Designing a minibinder against phosphoglycolate phosphatase

The target is phosphoglycolate phosphatase from Pseudomonadota: MHPLLADIRLVAFDLDGTLVDSVPDLAAAVDAALRDQGLAAPGEARVRDWVGNGSRVLMERALHDAVGQSPSDARLEAVHAAFLVHYGRAPCERTRLYPGVRPALDGLRDAGLPLVLVTNKPAAFIAPILERFGLAAHFALCLGGDSLPRRKPDPLPLIHAASRLAVAPRHGLMVGDSRHDIAAGRAAGFRTLAVPYGYNHGEPVSLSRPDGTVESLAELV

The starting binder has 64 residues: MIEEEMEEKLKHMDDLIEDIEWIYKEIKEGDPEDIERDIKILKILLDNLIEVIEEYEELVKEAQ

Predicted structure:
Amino acid sequence: MHPLLADIRLVAFDLDGTLVDSVPDLAAAVDAALRDQGLAAPGEARVRDWVGNGSRVLMERALHDAVGQSPSDARLEAVHAAFLVHYGRAPCERTRLYPGVRPALDGLRDAGLPLVLVTNKPAAFIAPILERFGLAAHFALCLGGDSLPRRKPDPLPLIHAASRLAVAPRHGLMVGDSRHDIAAGRAAGFRTLAVPYGYNHGEPVSLSRPDGTVESLAELV
Amino acid sequence: MIEEEMEEKLKHMDDLIEDIEWIYKEIKEGDPEDIERDIKILKILLDNLIEVIEEYEELVKEAQ
Repeated sequence: MHPLLADIRLVAFDLDGTLVDSVPDLAAAVDAALRDQGLAAPGEARVRDWVGNGSRVLMERALHDAVGQSPSDARLEAVHAAFLVHYGRAPCERTRLYPGVRPALDGLRDAGLPLVLVTNKPAAFIAPILERFGLAAHFALCLGGDSLPRRKPDPLPLIHAASRLAVAPRHGLMVGDSRHDIAAGRAAGFRTLAVPYGYNHGEPVSLSRPDGTVESLAELV
Repeated sequence: MIEEEMEEKLKHMDDLIEDIEWIYKEIKEGDPEDIERDIKILKILLDNLIEVIEEYEELVKEAQ
């Protein structure tokens, strides 16, 4: 077991960019929602820079990029609703686990560590993705971006997870790929672990000064 | 619908109240080394609860 797991009694994971590479499916849904508006598709490379802060922010950034100005709330609401419909049809058709994720989750579960999922992705899309990869039984709790009144980088989702599992926050580990994960973890009193391979808005996640970094989650076990 | 949004806010309040009860128990009975952090967490939960209450209040006005 990795030294960062010392005295840890709860491990929280981000989904997009940490466990799964979801950009191909997210980009397909962004493209479809923009085409409904007669707007050009931004492509996977651009979408990759916008992932991690929830689907509404993803669509706000996509629409701003396509139009050149901030959208009205009404337009954003409509385009975001269309995105959710498009994404809901095929949320994990091209989505893949990152290397090392399955053995890491298996090993942590086998070591008796309760695992939770804390993502800014809408909660409705969590179960289909986890079922596709046979991972639904690995998580004691899954929180989406709309599960609570606040989402990452706010500490609330991690505080809530700690409460539900009756684990003091100093014994929690937040594992993620973005500054939002590290900020949420630090504010909640969790230890923080970053992976460099995910989505951090064009910046190295090391700038957020996580307590540790691994190149693959398999290093944890 | 407005009724569905009101139910969602009530569910959020329920979750926050439960979390507040948990952290308050930790303050009273838990590790003394954690007291300052636990107080900070309690304040975060209380601030969130106030915001949800205000959102619920606005929905009640809209439903009238």

The target site centres on a helix bearing nonpolar Pro155, Leu156, Ile159 and Ala162 alongside polar His160, Ser163 and Arg164. Flanking loops supply Leu148, Pro149 and Arg150 on one side and Ala168, Pro169 and Arg170 on the other. The binder meets this surface with two helices joined by a loop.

All structures and binding outcomes here come from computation, not from measurement. Each step edits the running best, and its edits carry forward only if the variant ranks better.

1. What happens with Trp22→Met, in the binder's first helix? Result: computed binding goes down sharply, and the starting design stays. Trp22 rests against target Ala162 and Ser163, whereas the methionine variant cannot be placed reliably on the target. The broad, rigid indole ring probably covers this patch in a way that a thin, flexible chain cannot.

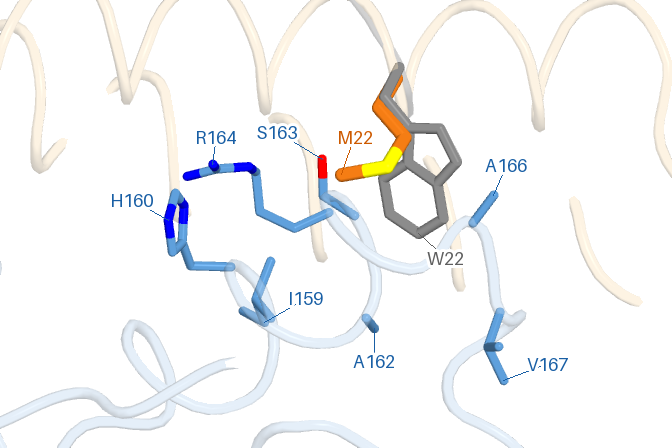
Trp22→Met overlaid on the earlier pose, with the old side chain gray, the new one orange, and target residues, including Ala162 and Ser163, blue. Throughout, dashed lines are the polar contacts of just the one model drawn; the discussion ignores those that don't recur across predictions.

2. Does lengthening a first-helix acid, Asp19→Glu, make a difference? Result: the variant ranks far worse and is dropped. Asp19 sits against target His160 and Ser163 and hydrogen-bonds to both, but with glutamate no dependable binding arrangement emerges. Since the charge is unchanged, the reach of the side chain seems to matter.

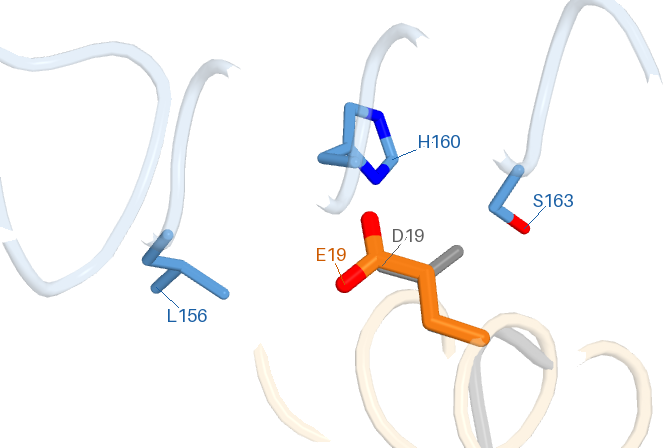
Asp19→Glu overlaid on the earlier pose, beside target Leu156, His160 and Ser163.

3. How does Leu45→Ile, in the second helix, fare? Result: computed binding is essentially unchanged, so leucine stays. Either isomer touches target Ile159, and in the variant binder Asn48 also meets target Leu156. This nonpolar contact appears to tolerate a change in branching.

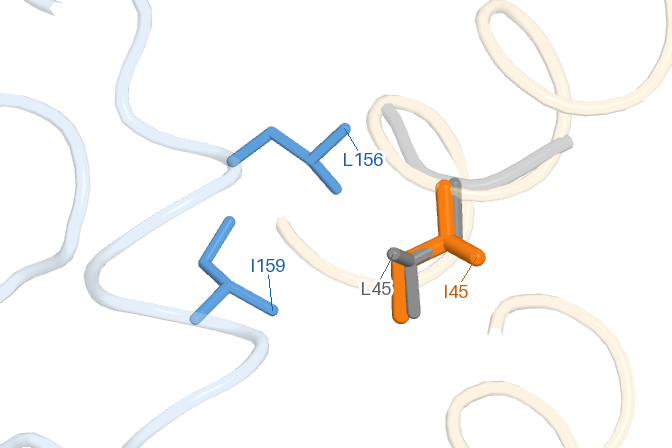
Leu45→Ile, with target Leu156 and Ile159.

4. What about Ile44→Phe, one position earlier? Result: this edit is expected to enhance affinity, and it joins the running best. Isoleucine reaches only target Pro155, while phenylalanine spreads across Pro155, Leu156 and Ile159. Burying more of this hydrophobic patch plausibly outweighs the contact that binder Ile41 loses with target Pro169.

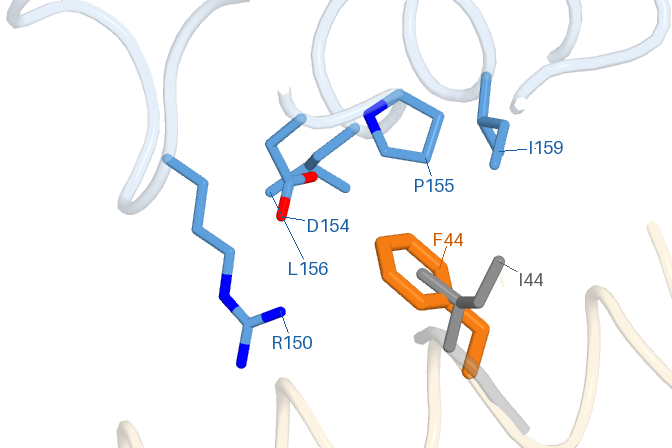
Ile44→Phe among target residues including Pro155, Leu156 and Ile159.

5. What does His12→Ile do in the first helix? Result: the design ranks worse, and histidine is retained. His12 lies against target Leu148 and Pro149, but isoleucine keeps only Pro149. A flat ring may suit this loop better than a branched aliphatic group does.

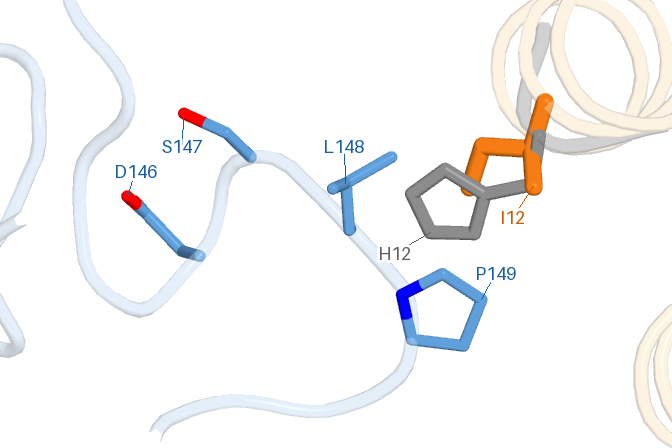
His12→Ile beside the target loop from Asp146 to Pro149.

6. How do Lys11→Gln in the first helix and Asp34→Tyr in the second fare together? Result: computed binding falls steeply, and neither is kept. Lys11 only grazes target Ser147, and glutamine finds no lasting partner. Tyr34 still touches target Arg170 but cannot form aspartate's salt bridge. That lost charge pairing is the likelier cause, although this step does not separate the edits.

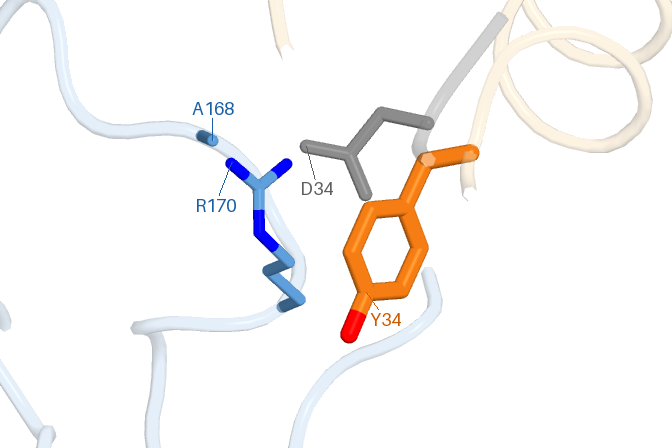
Asp34→Tyr, with target Ala168 and Arg170.

7. What follows from pairing His12→Tyr in the first helix with Arg37→Gln in the second? Result: the pair ranks better, and both enter the running best. Tyr12 keeps target Pro149 and trades Leu148 for Leu156. Arg37 only skims target Arg170 and Gly189, whereas Gln37 settles against Gly189 and hydrogen-bonds to the backbone of Ala187. Elsewhere, binder Asp19 gains a salt bridge to target Arg164, while binder Glu26 and Asp31 nestle against target Ala168 and Arg170, respectively. Both a larger ring and the removal of a positive charge near Arg170 could help, so neither edit can take the credit alone.

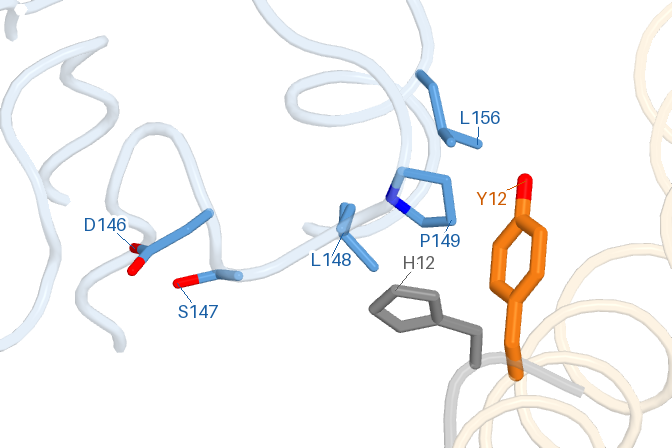
His12→Tyr, with target Asp146, Ser147, Leu148, Pro149 and Leu156.

8. What if Asp19→Val in the first helix accompanies Asn48→Ser in the second? Result: the edits are expected to reduce affinity greatly and are discarded. In the running best, Asp19 engages target His160, Ser163 and Arg164, and Asn48 hydrogen-bonds to target Arg150. The variant has no trustworthy placement to compare. Valine's side chain cannot hydrogen-bond, which would fit the sensitivity seen in step 2, but the shorter serine may contribute too.

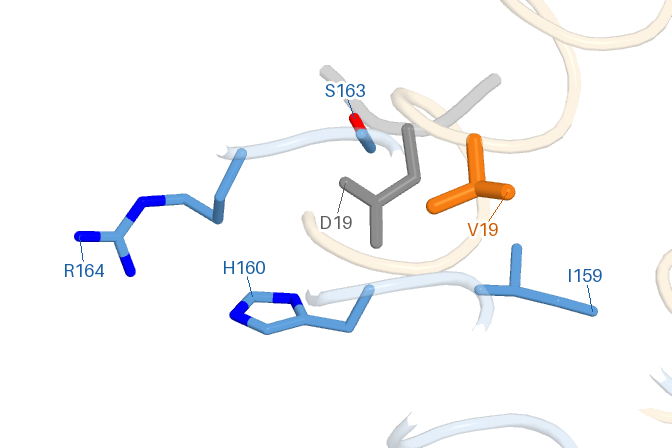
Asp19→Val, with target Ile159, His160, Ser163 and Arg164.

9. How does a first-helix charge reversal, Glu18→Arg, play out? Result: it ranks about the same, leaving the running best unchanged. Glu18 forms a salt bridge with target Arg164, while arginine merely brushes Ser163. Binder Asp19 also loses its bridge to Arg164, and binder Asp31 fits less closely against target Arg170. Charge pairing with Arg164 therefore looks dispensable.

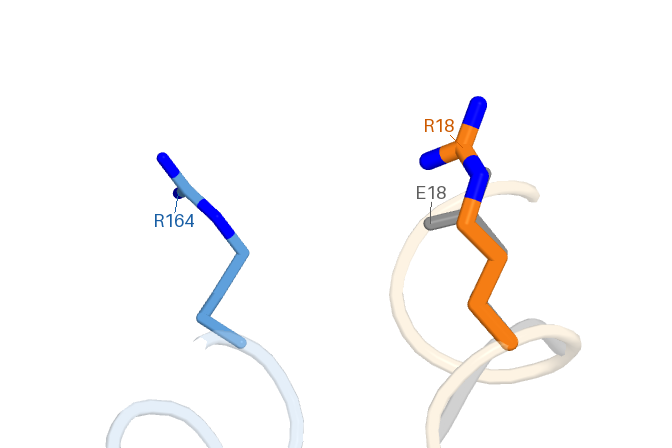
Glu18→Arg beside target Arg164.

10. What comes of turning an acid into its amide with Asp34→Asn, in the second helix? Result: computed binding goes far down, so aspartate stays. Asparagine remains against target Arg170 without the salt bridge. Other contacts rearrange, with binder Trp22 moving from target Ala162 to Ala166 and binder Tyr12 from target Leu156 to Leu148. Because the side chain's size hardly changes, the loss points to its negative charge.

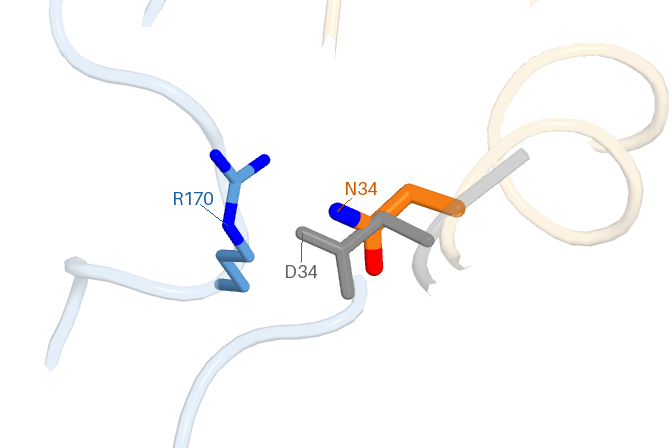
Asp34→Asn beside target Arg170.

11. And Asp34→Ser, at the same position? Result: this variant ranks worse and is set aside. Serine scarcely reaches target Arg170, and binder Glu18 and Asp19 lose their bridges to target Arg164. A need for negative charge at position 34 again fits, though the contacts do not explain why serine costs less than asparagine.

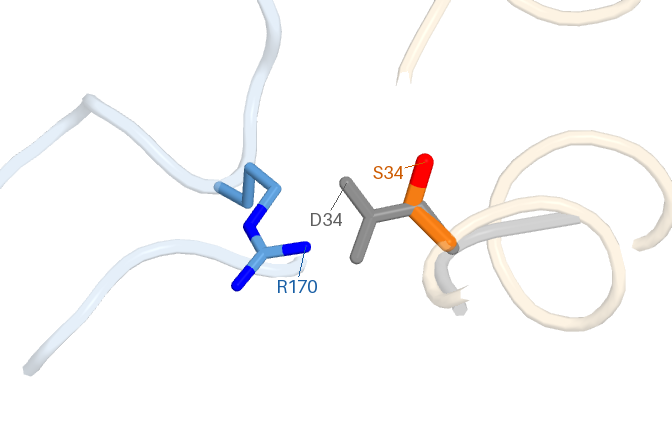
Asp34→Ser beside target Arg170.

12. Where do Glu18→Met in the first helix and Asn48→Glu in the second lead? Result: computed binding goes down, and both are dropped. Glu48 replaces a hydrogen bond to target Arg150 with a salt bridge. Met18 gives up target Arg164 and only grazes Ser163, while binder Asp19 and Asp31 lose the same contacts as in step 9. Those losses are tolerated there, which casts suspicion on Glu48 without isolating it. A new salt bridge does not guarantee a gain.

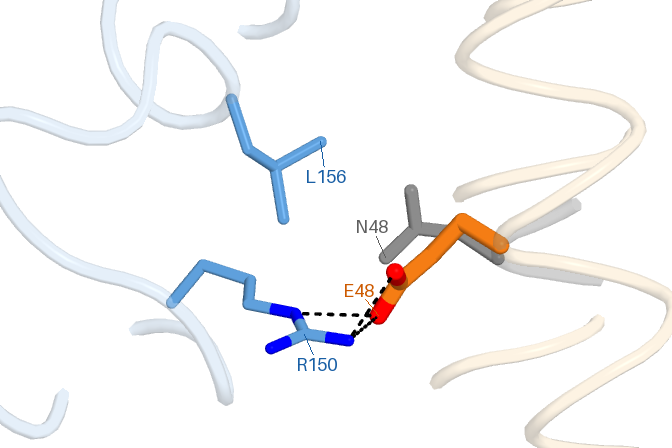
Asn48→Glu, with target Arg150 and Leu156.

13. What is the effect of Leu45→Ala in the second helix? Result: it is expected to reduce affinity substantially, and leucine remains. Alanine no longer reaches target Ile159. Binder Glu26 and Gln37 also slip from target Ala168 and Gly189, while binder Tyr12 leaves target Leu156 for Asp146, Ser147 and Leu148. Together with step 3, this suggests that position 45 needs enough nonpolar bulk to meet Ile159.

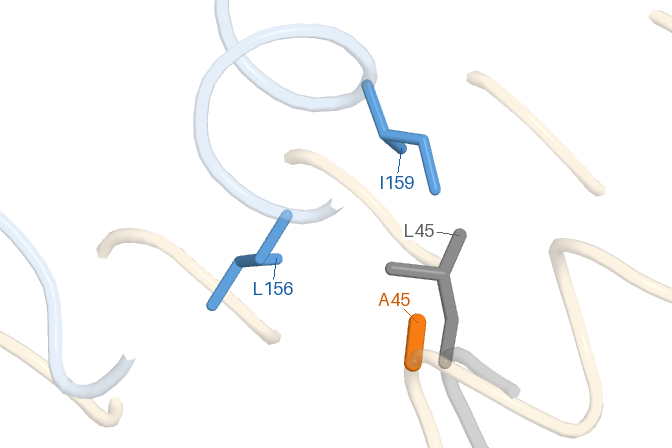
Leu45→Ala, with target Leu156 and Ile159.

14. How does the design respond to Trp22→Leu in the first helix plus Asn48→Tyr in the second? Result: it ranks worse, and neither edit carries forward. Trp22 covers target Ala162, Ser163 and Pro169, but leucine only skims Ser163 and Arg164. Tyr48 touches target Arg150 and Leu156, hydrogen-bonding to Asp154 instead of Arg150. The binder shifts, its Asp19 loses target Ser163, and its Tyr12 moves as in step 13. Losing the indole is a plausible cause given step 1, though the two effects are entangled.

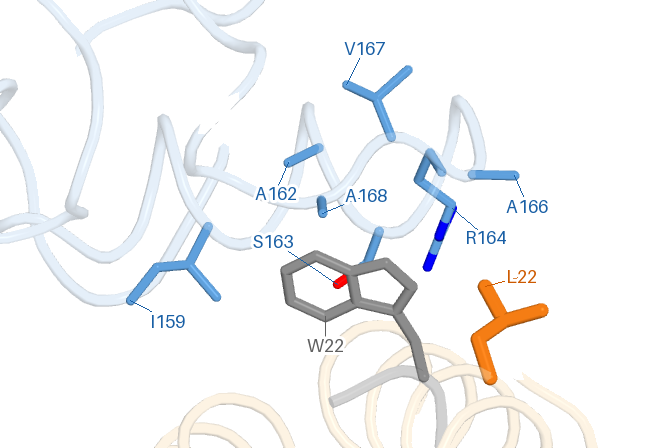
Trp22→Leu among target residues including Ala162, Ser163 and Arg164.

15. What does the charge reversal Glu26→Lys do, late in the first helix? Result: computed binding goes up, making this the running best. Both side chains lie against target Ala168. Binder Tyr12 leaves target Leu156 for Leu148 and a hydrogen bond to the Asp146 backbone, while binder Leu16 takes up Leu156. Binder Trp22 loses target Pro169, and binder Asp31 sits less closely against target Arg170. Similar Tyr12 shifts occur in steps 13 and 14, so the contacts offer no clear explanation for the gain.

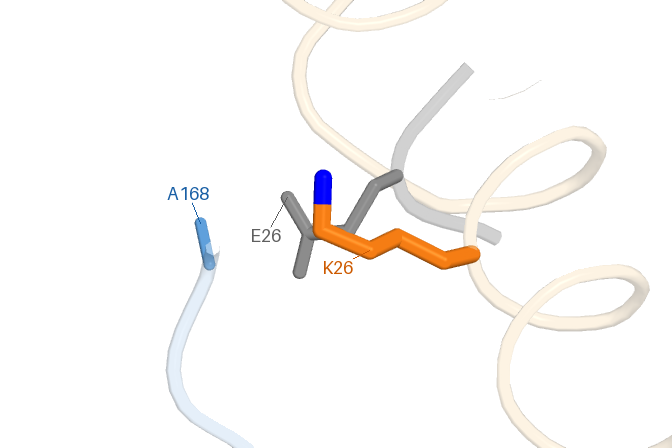
Glu26→Lys beside target Ala168.

The best design overall carries His12→Tyr, Glu26→Lys, Arg37→Gln and Ile44→Phe. It ranks far better than the start and has a confidently predicted interface.

Its sequence is: MIEEEMEEKLKYMDDLIEDIEWIYKKIKEGDPEDIEQDIKILKFLLDNLIEVIEEYEELVKEAQ

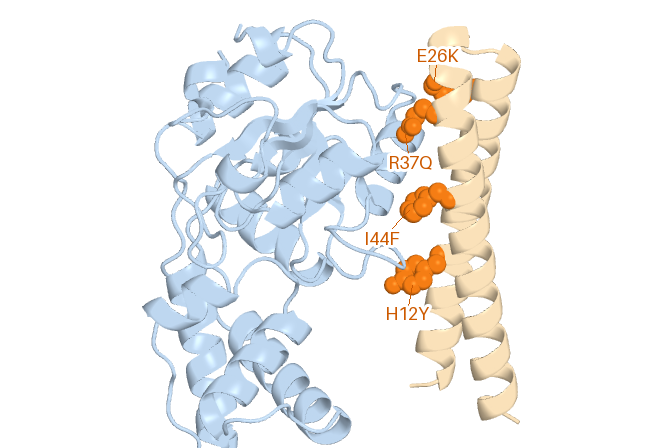
The final complex, with the target pale blue, the binder pale orange, and side chains that differ from the start as orange spheres.

The predictions favor a binder that covers target Pro155, Leu156 and Ile159 with an aromatic ring at position 44 and a bulky aliphatic side chain at 45, supported by binder Leu16 and Ile41. Around that core, they favor tryptophan at 22 over target Ala162 and Ser163, aspartate at 19 to hydrogen-bond with target His160 and Ser163, and aspartate at 34 to pair with target Arg170. Tyrosine at 12 and glutamine at 37 are favored as a pair, and lysine is preferred to glutamate at 26, while position 18 can do without its salt bridge. The predictions argue against shrinking binder residue 22 or 45, lengthening Asp19, neutralizing Asp34 or placing isoleucine at 12. They also give no reason to replace Asn48, although it is only ever edited alongside another position.